Designing a minibinder against a DUF4242 domain-containing protein

The surface this binder covers is built around two exposed strands of the target, with hydrophobic side chains nearby and a helix carrying acidic residues alongside. The target is a DUF4242 domain-containing protein from Mycobacteriaceae, and the binder has 76 residues. Structures and outcomes alike are computed predictions, unconfirmed by experiment.

Target sequence: MLTADAPSSCCLAEWYLPDLTDELIDIYVARLVTASAAMRAEGADVHLMLTVAVPGDEVLYGVFDGCDPETVERTCERAGLTPERLSGKVGTRILHASESP

Starting binder: SEYDATIIIVPPNVDPEKLIKEGTIIIIDGNGDIYRLIEGLLIEYFKEKKFRVFFSEEFLEKVSPEDREFLLEYFQ

The predicted pose of the binder on its target:
């Protein structure tokens, strides 16, 4: 145990997006942020935590907290981005630079 | 652990191979490398892959001040 954070359970969405450019990454992230906020305004407990874009692989990952996979899938559909894969029970950890594994 | 997958964000001085466990693991290090483990085979993307990370304000508010400083320094 390298860093003592409270355990979190998230959903991981994975999108394969052809010709992923920096401009498209900005657009897709903004759509996901906007869709998540809209879902929350309607009472859903969904929060976009982070995204990772790898343009060379044409892939975008999104990590969501506070909800089940069905709610995350609806959020993604609102953003116009149907995930190729959606995984539940995903944990996150941050290791500090001054600590060993 | 009770997770089906774990995402680990590591500092530059940590050997990612020592953190890889069974299951799907995505490791994001401060050197700009991404590692993914599929069925016990390591798939490594060293120095040739560029990635961009976005952290939401909700995420940054949940992490400790030390983690927040680390994330903003190395990934944004």
């Amino acid at each position: 145990m390298l860093t003592a954070d409270a355990p979190s359970s998230c959903c991981l969405a994975e999108w394969y997006l052809p010709d992923l450019t920096d401009e498209l990454i900005d657009i897709y992230v903004a759509r996901l942020v906007t869709a998540s906020a809209a879902m929350r305004a309607e009472g859903a407990d969904v929060h976009l935590m982070l995204t990772v874009a790898v343009p060379g692989d044409e892939v975008l990952y999104g990590v969501f907290d506070g909800c089940d996979p069905e709610t995350v899938e609806r959020t993604c559909e609102r953003a116009g981005l149907t995930p190729e894969r959606l995984s539940g029970k995903v944990g996150t950890r941050i290791l500090h630079a001054s600590e060993s594994p | 652990s009770e997770y089906d997958a774990t995402i680990i964000i590591v500092p530059p001085n940590v050997d990612p191979e020592k953190l890889i466990k069974e299951g799907t693991i995505i490791i994001i290090d401060g050197n700009g490398d991404i590692y993914r483990l599929i069925e016990g085979l390591l798939i490594e993307y060293f120095k040739e892959k560029k990635f961009r990370v976005f952290f939401s304000e909700e995420f940054l508010e949940k992490v400790s001040p030390e983690d927040r400083e680390f994330l903003l320094e190395y990934f944004q």

Binder residues 4 to 9 form backbone hydrogen bonds along target Lys89 to Leu95, and binder residues 52 to 56 do so along target Met49 to Ala53. Every mutation is in the binder. Each mutant is built from and compared with the current lead, initially the starting design.

Q: Binder Val14 touches target Pro101, Arg52 forms salt bridges with target Asp22 and Asp26, and Asp67 lies against target Ile94 and His96. Is the binder weaker or stronger with V14M, R52I and D67F?

A: Far weaker, by prediction. No reliable bound arrangement emerges. Losing the salt bridges is a plausible cause, though the three mutations cannot be separated.

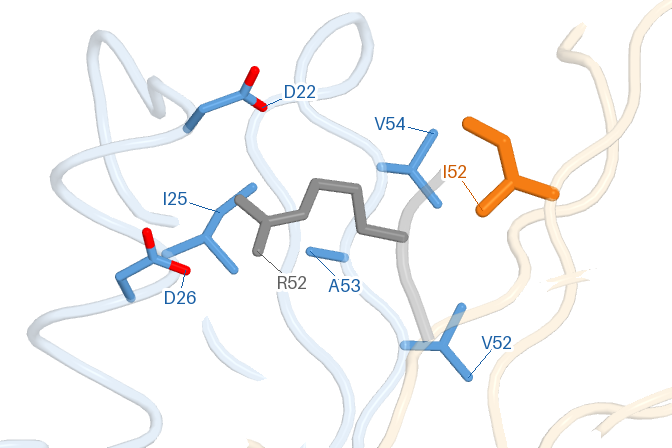
R52I is laid onto the earlier pose, with the old side chain gray, the new one orange and target residues, including Asp22, Ile25 and Asp26, blue. Dashes in these pictures mark polar contacts in a single prediction; the text goes by what most predictions agree on, which may be fewer bonds.

Q: Binder Glu2, in a loop, only grazes target Lys89. Is the E2K mutant a better binder than the current lead?

A: No, they are predicted to be on par. Lys2 finds no steady partner, so charge here seems to matter little.

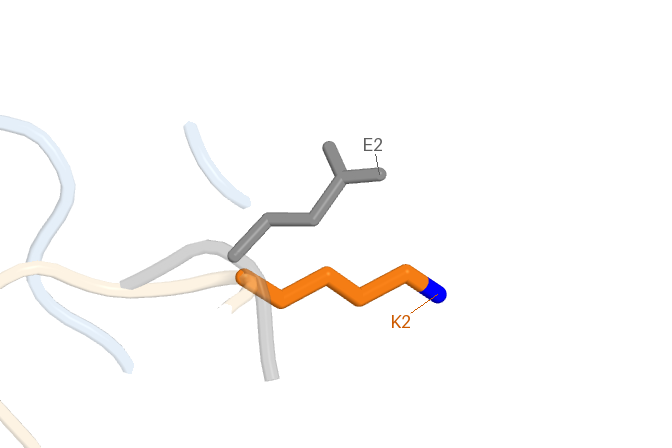
E2K is shown with no target residue near enough to draw.

Q: Binder Asp4, in the same loop, shares a backbone hydrogen bond with target Lys89. Does D4E lose affinity?

A: No, predicted affinity is preserved. Glu4 keeps the charge and the backbone bond, and now also rests against Lys89 without evident benefit.

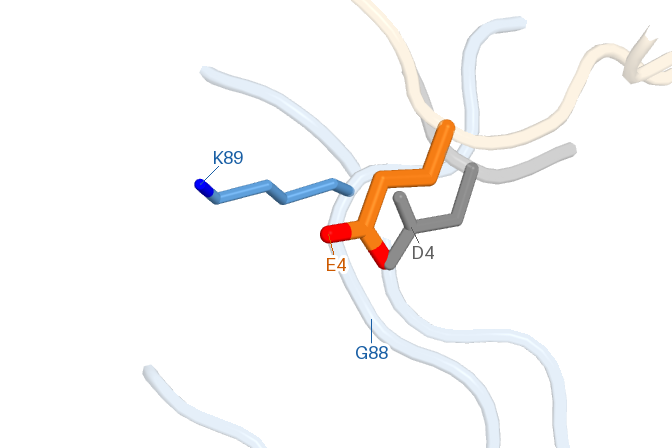
D4E is shown beside target Gly88 and Lys89.

Q: Binder Arg52 pairs with the target's two aspartates, while the helical Phe59 touches target Met49, Leu50 and Ile94, and Asp67 touches target Ile94 and His96. How do R52L, F59Q and D67L look for binding?

A: Poor: predicted binding deteriorates sharply. The binder again cannot be placed with confidence. Leucine cannot form salt bridges and glutamine is a polar substitute on a greasy patch, so either could contribute.

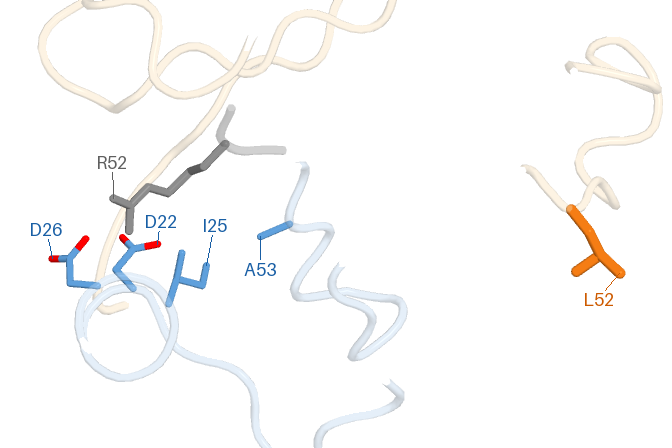
R52L is laid onto the earlier pose near target Asp22, Ile25, Asp26 and Ala53.

Q: Binder Glu2 grazes target Lys89. On the pairing strands, Ile9 touches target Ile94, and Phe54 touches target Val29, Val33 and Leu48. Is binding weaker or stronger with E2K, I9F and F54L?

A: Neither, in the prediction. Phe9 reaches target Leu50 and Thr92, while Leu54 keeps only Val29 of its three packing partners. A gain may offset a loss.

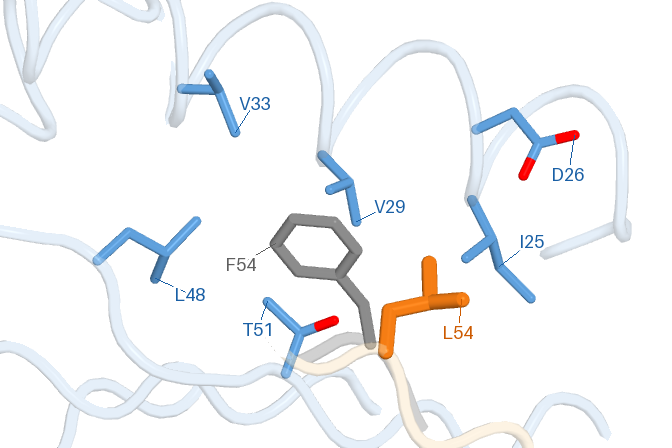
F54L is shown with target Val29, Val33, Leu48 and Thr51.

Q: Binder Ile26, on the second strand, has no steady target contact. Does I26L make a better binder?

A: No, the two are computed to be level. Leu26 also lacks a steady contact, and small changes elsewhere seem to count for little.

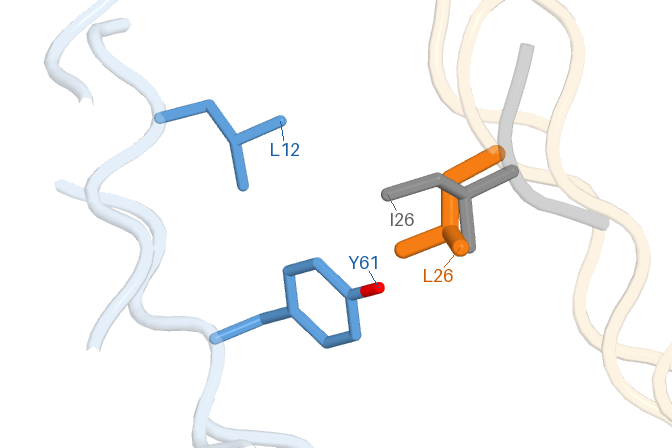
I26L is shown with target Leu12 and Tyr61.

Q: Binder Leu19 touches target Leu95 from a loop, the helical Glu58 forms a salt bridge with target Arg40, and loop residue Ser64 has no steady contact. Do L19M, E58W and S64N cost affinity?

A: No, modelled affinity holds. Met19 still touches Leu95 and Asn64 stays free. Trp58 hydrogen-bonds to target His47 and lies against Met49 and Asp65, both of which binder Lys62 loses. This looks like an even trade.

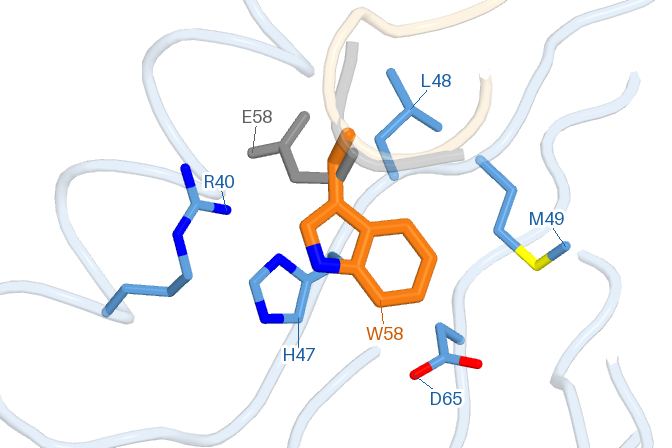
E58W is shown with target Arg40, His47, Met49 and Asp65.

Q: Binder Ala5 bonds through its backbone to target Gly91, Ile9 touches target Ile94, and Ile38, on the third strand, has no steady contact. How do A5K, I9F and I38E look?

A: Promising: predicted binding improves, and this mutant becomes the current lead. Lys5 hydrogen-bonds to target Ser87 and adds a backbone bond to Lys89, while Phe9 reaches target Leu50. Glu38 forms a salt bridge with target Arg85, perhaps easing repulsion between that arginine and Lys5. No single mutation can take the credit.

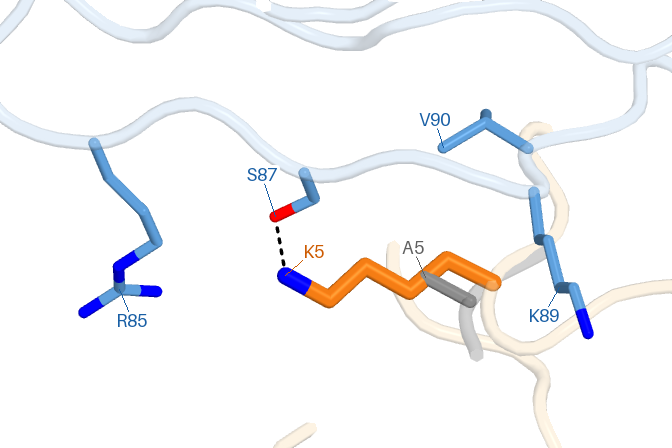
A5K is shown with target Arg85, Ser87, Lys89 and Val90.

Q: In this lead, binder Glu2 brushes target Pro7 and Lys89. Is binding weaker or stronger with E2K?

A: Neither, as computed. Lys2 hydrogen-bonds to the backbone of target Ala4, but a bond between two chain ends is probably worth little.

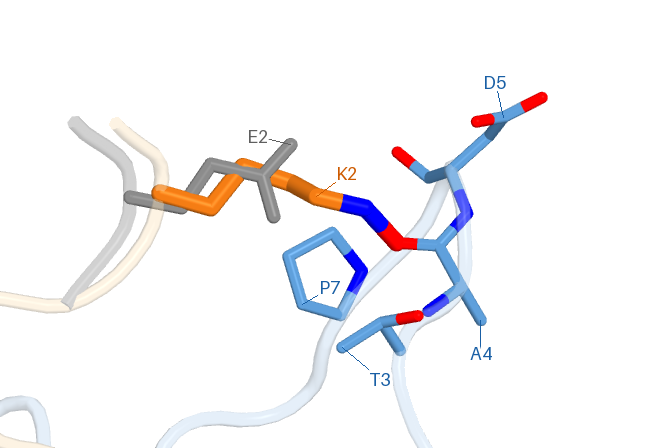
E2K is shown with target Thr3, Ala4, Asp5 and Pro7.

Q: Binder Ile7, on the first strand, rests on target Val90, Glu38 pairs with target Arg85, and Phe59 covers target Met49 and Leu50. Do I7Y, E38W and F59T improve on the current lead?

A: No, this is predicted to be a poorer binder. Tyr7 adds contact with target Leu12, but the binder shifts, the salt bridge disappears and Thr59 misses Leu50. Those losses may outweigh the gain.

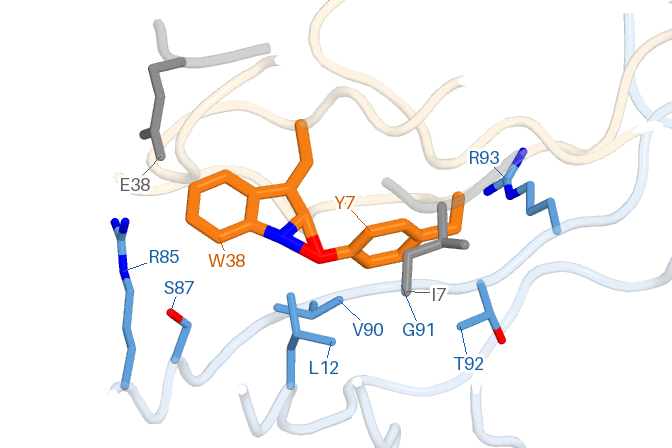
I7Y and E38W are shown with target residues including Leu12, Arg85 and Val90.

Q: Binder Ile28, on the second strand, sits against target Val52. Does the I28L mutant lose affinity?

A: No, it gains a great deal of predicted affinity and becomes the current lead. Leu28 touches the same valine, so the contacts do not explain the gain. Moving the side chain's branch one carbon outward may simply give a better fit.

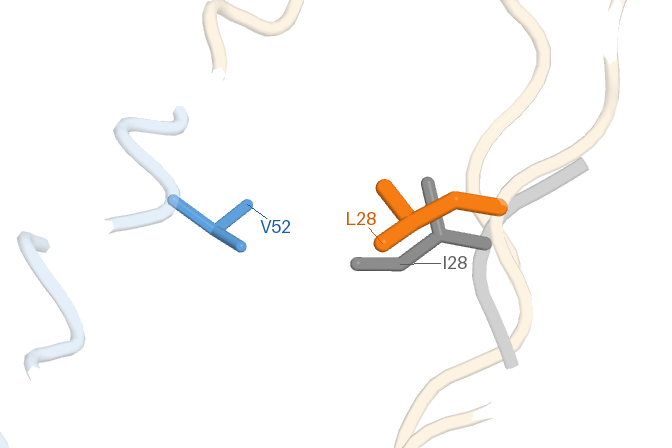
I28L is shown with target Val52.

Q: Binder Ile26 now lies against target Tyr61. How does I26L look in this setting?

A: Unremarkable, with predicted binding unchanged. Leu26 keeps the contact, and the ring appears to accept either isomer.

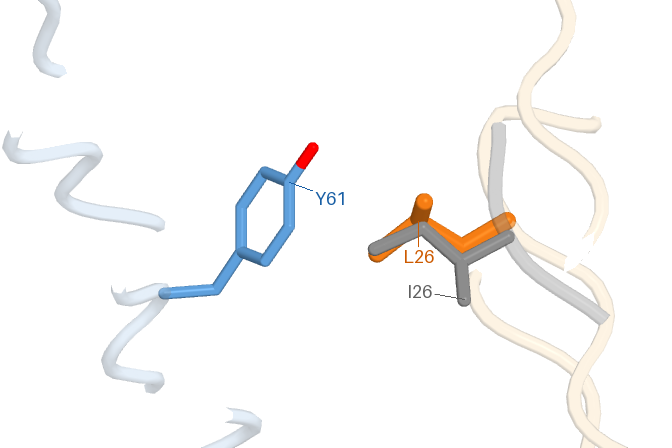
I26L is shown with target Tyr61.

Q: Binder Glu44, on the fourth strand, sits near the like-charged target Asp57. Phe54 fills the patch around target Val29, and Asp67 touches target Ile94 and Ala97. Is binding weaker or stronger with E44L, F54S and D67L?

A: Much weaker, by prediction. The charge clash goes and Leu67 still touches Ile94, but Ser54 loses target Val33 and Leu48, and the binder shifts. Putting a small polar group on a hydrophobic patch is the likeliest cost.

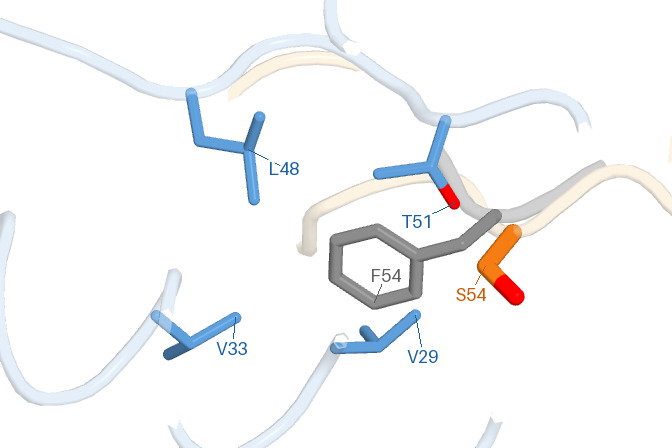
F54S is shown with target Val29, Val33, Leu48 and Thr51.

Q: Binder Leu28 touches target Val52, Glu44 is near target Asp57, and loop residue Val63 skims target Leu2 and Ile94. Is the mutant with L28I, E44H and V63L a better binder?

A: No, it is computed to be far poorer. Leu63 settles against Ile94, His44 has no steady contact, and Ile28 hardly reaches Val52. Undoing I28L could account for much of the drop, given its effect alone.

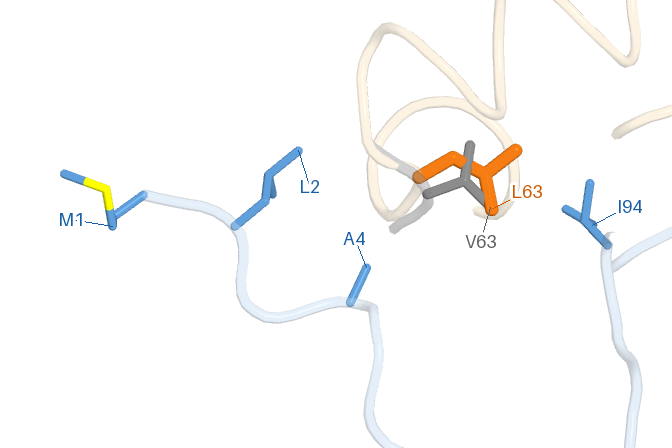
V63L is shown with target Met1, Leu2, Ala4 and Ile94.

Q: Binder Phe9 touches target Leu50 and Thr92, Ile34 on the third strand skims target Val52 and Val54, and Phe54 occupies its hydrophobic patch. Do F9A, I34K and F54Y cost affinity?

A: Yes, much predicted affinity is lost. Ala9 keeps its backbone bonds but loses its packing, Lys34 puts a charge near target Val54, and Tyr54 keeps most contacts while adding a hydroxyl. The missing ring or either polar group could be responsible.

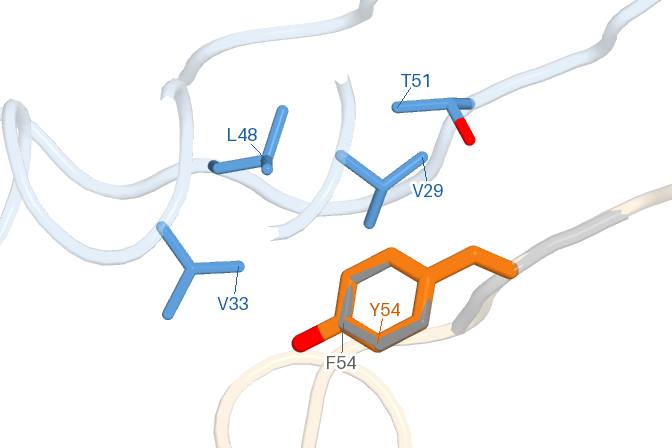
F54Y is shown with target Val29, Val33, Leu48 and Thr51.

Q: Binder Lys5 bonds to target Ser87, Ile7 rests on target Val90, and loop residue Phe51 brushes target Ala53 to Pro55. How do K5D, I7E and F51S look?

A: Poor, with a large fall in modelled binding. Ser51 remains marginal, while Asp5 and Glu7 lose all steady contact, even through the backbone, and the binder moves. The two acids probably disrupt the strand pairing.

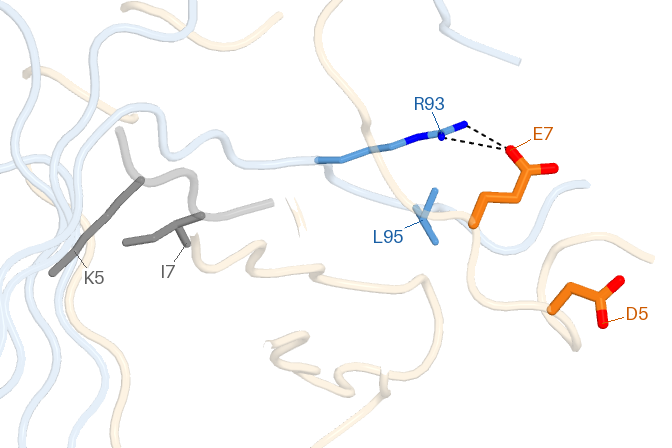
I7E and K5D are shown with target Arg93 and Leu95, the old binder laid onto the new pose.

Q: Binder Phe9 and Phe59 both touch target Leu50, and Arg52 pairs with target Asp22 and Asp26. Is binding weaker or stronger with F9I, R52M and F59W?

A: It is expected to be far weaker, and no dependable placement is found. Methionine is long but uncharged, which again points to the salt bridges, although both aromatic positions change too.

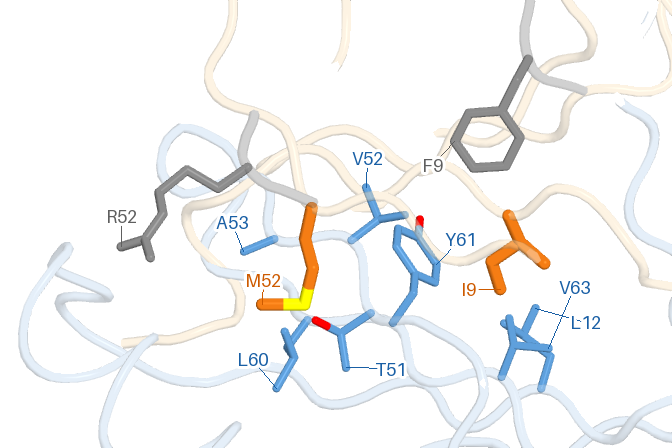
R52M and F9I are laid onto the earlier pose, with target residues including Leu12, Val52 and Tyr61.

Q: Binder Glu2 grazes target Lys89, Asp4 bonds to that lysine's backbone, and Phe55, on the fifth strand, skims target Met49 and Leu50. Do E2Y, D4I and F55Y give a better binder?

A: No, a far poorer one is predicted. Tyr2 touches Lys89 and Tyr55 changes little, but Ile4 loses the backbone bond and binder Tyr3 leaves target Lys89, Val90 and Gly91. The start of the chain seems to peel away.

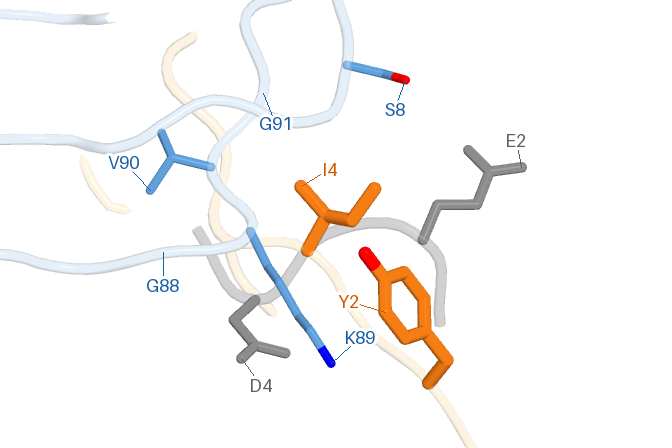
D4I and E2Y are shown with target Ser8 and Gly88 to Gly91.

The best design overall carries A5K, I9F, I28L and I38E. It is predicted to bind far better than the start, with a confidently modelled interface.

Final binder: SEYDKTIIFVPPNVDPEKLIKEGTIIILDGNGDIYRLEEGLLIEYFKEKKFRVFFSEEFLEKVSPEDREFLLEYFQ

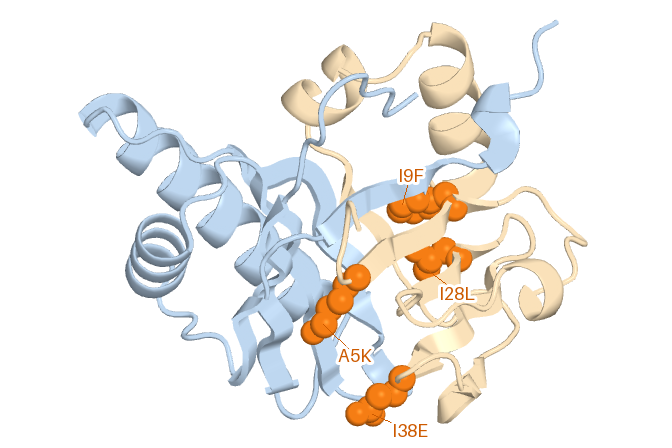
The final complex shows the target in pale blue and the binder in pale orange, with side chains that differ from the start as orange spheres.

The predictions favor a binder that pairs with both exposed target strands and covers the hydrophobic surface beside them. The clearest preference is leucine over isoleucine at binder position 28, against target Val52. Lys5, Phe9 and Glu38 help as a group, offering a hydrogen bond to target Ser87, a ring on target Leu50 and an acid near target Arg85, although that salt bridge is not among the final design's contacts.

Combined mutations also suggest keeping binder Arg52 for the target's two aspartates, a large hydrophobic side chain at 54, Phe59 over target Met49 and Leu50, Ile7 on target Val90, and aspartate or glutamate at 4. Position 2 tolerates a charge reversal, and 26 accepts leucine. The predictions disfavor designs that neutralize position 52, put serine at 54 or alanine at 9, or place acids at 5 and 7, though each of these is seen only alongside other mutations.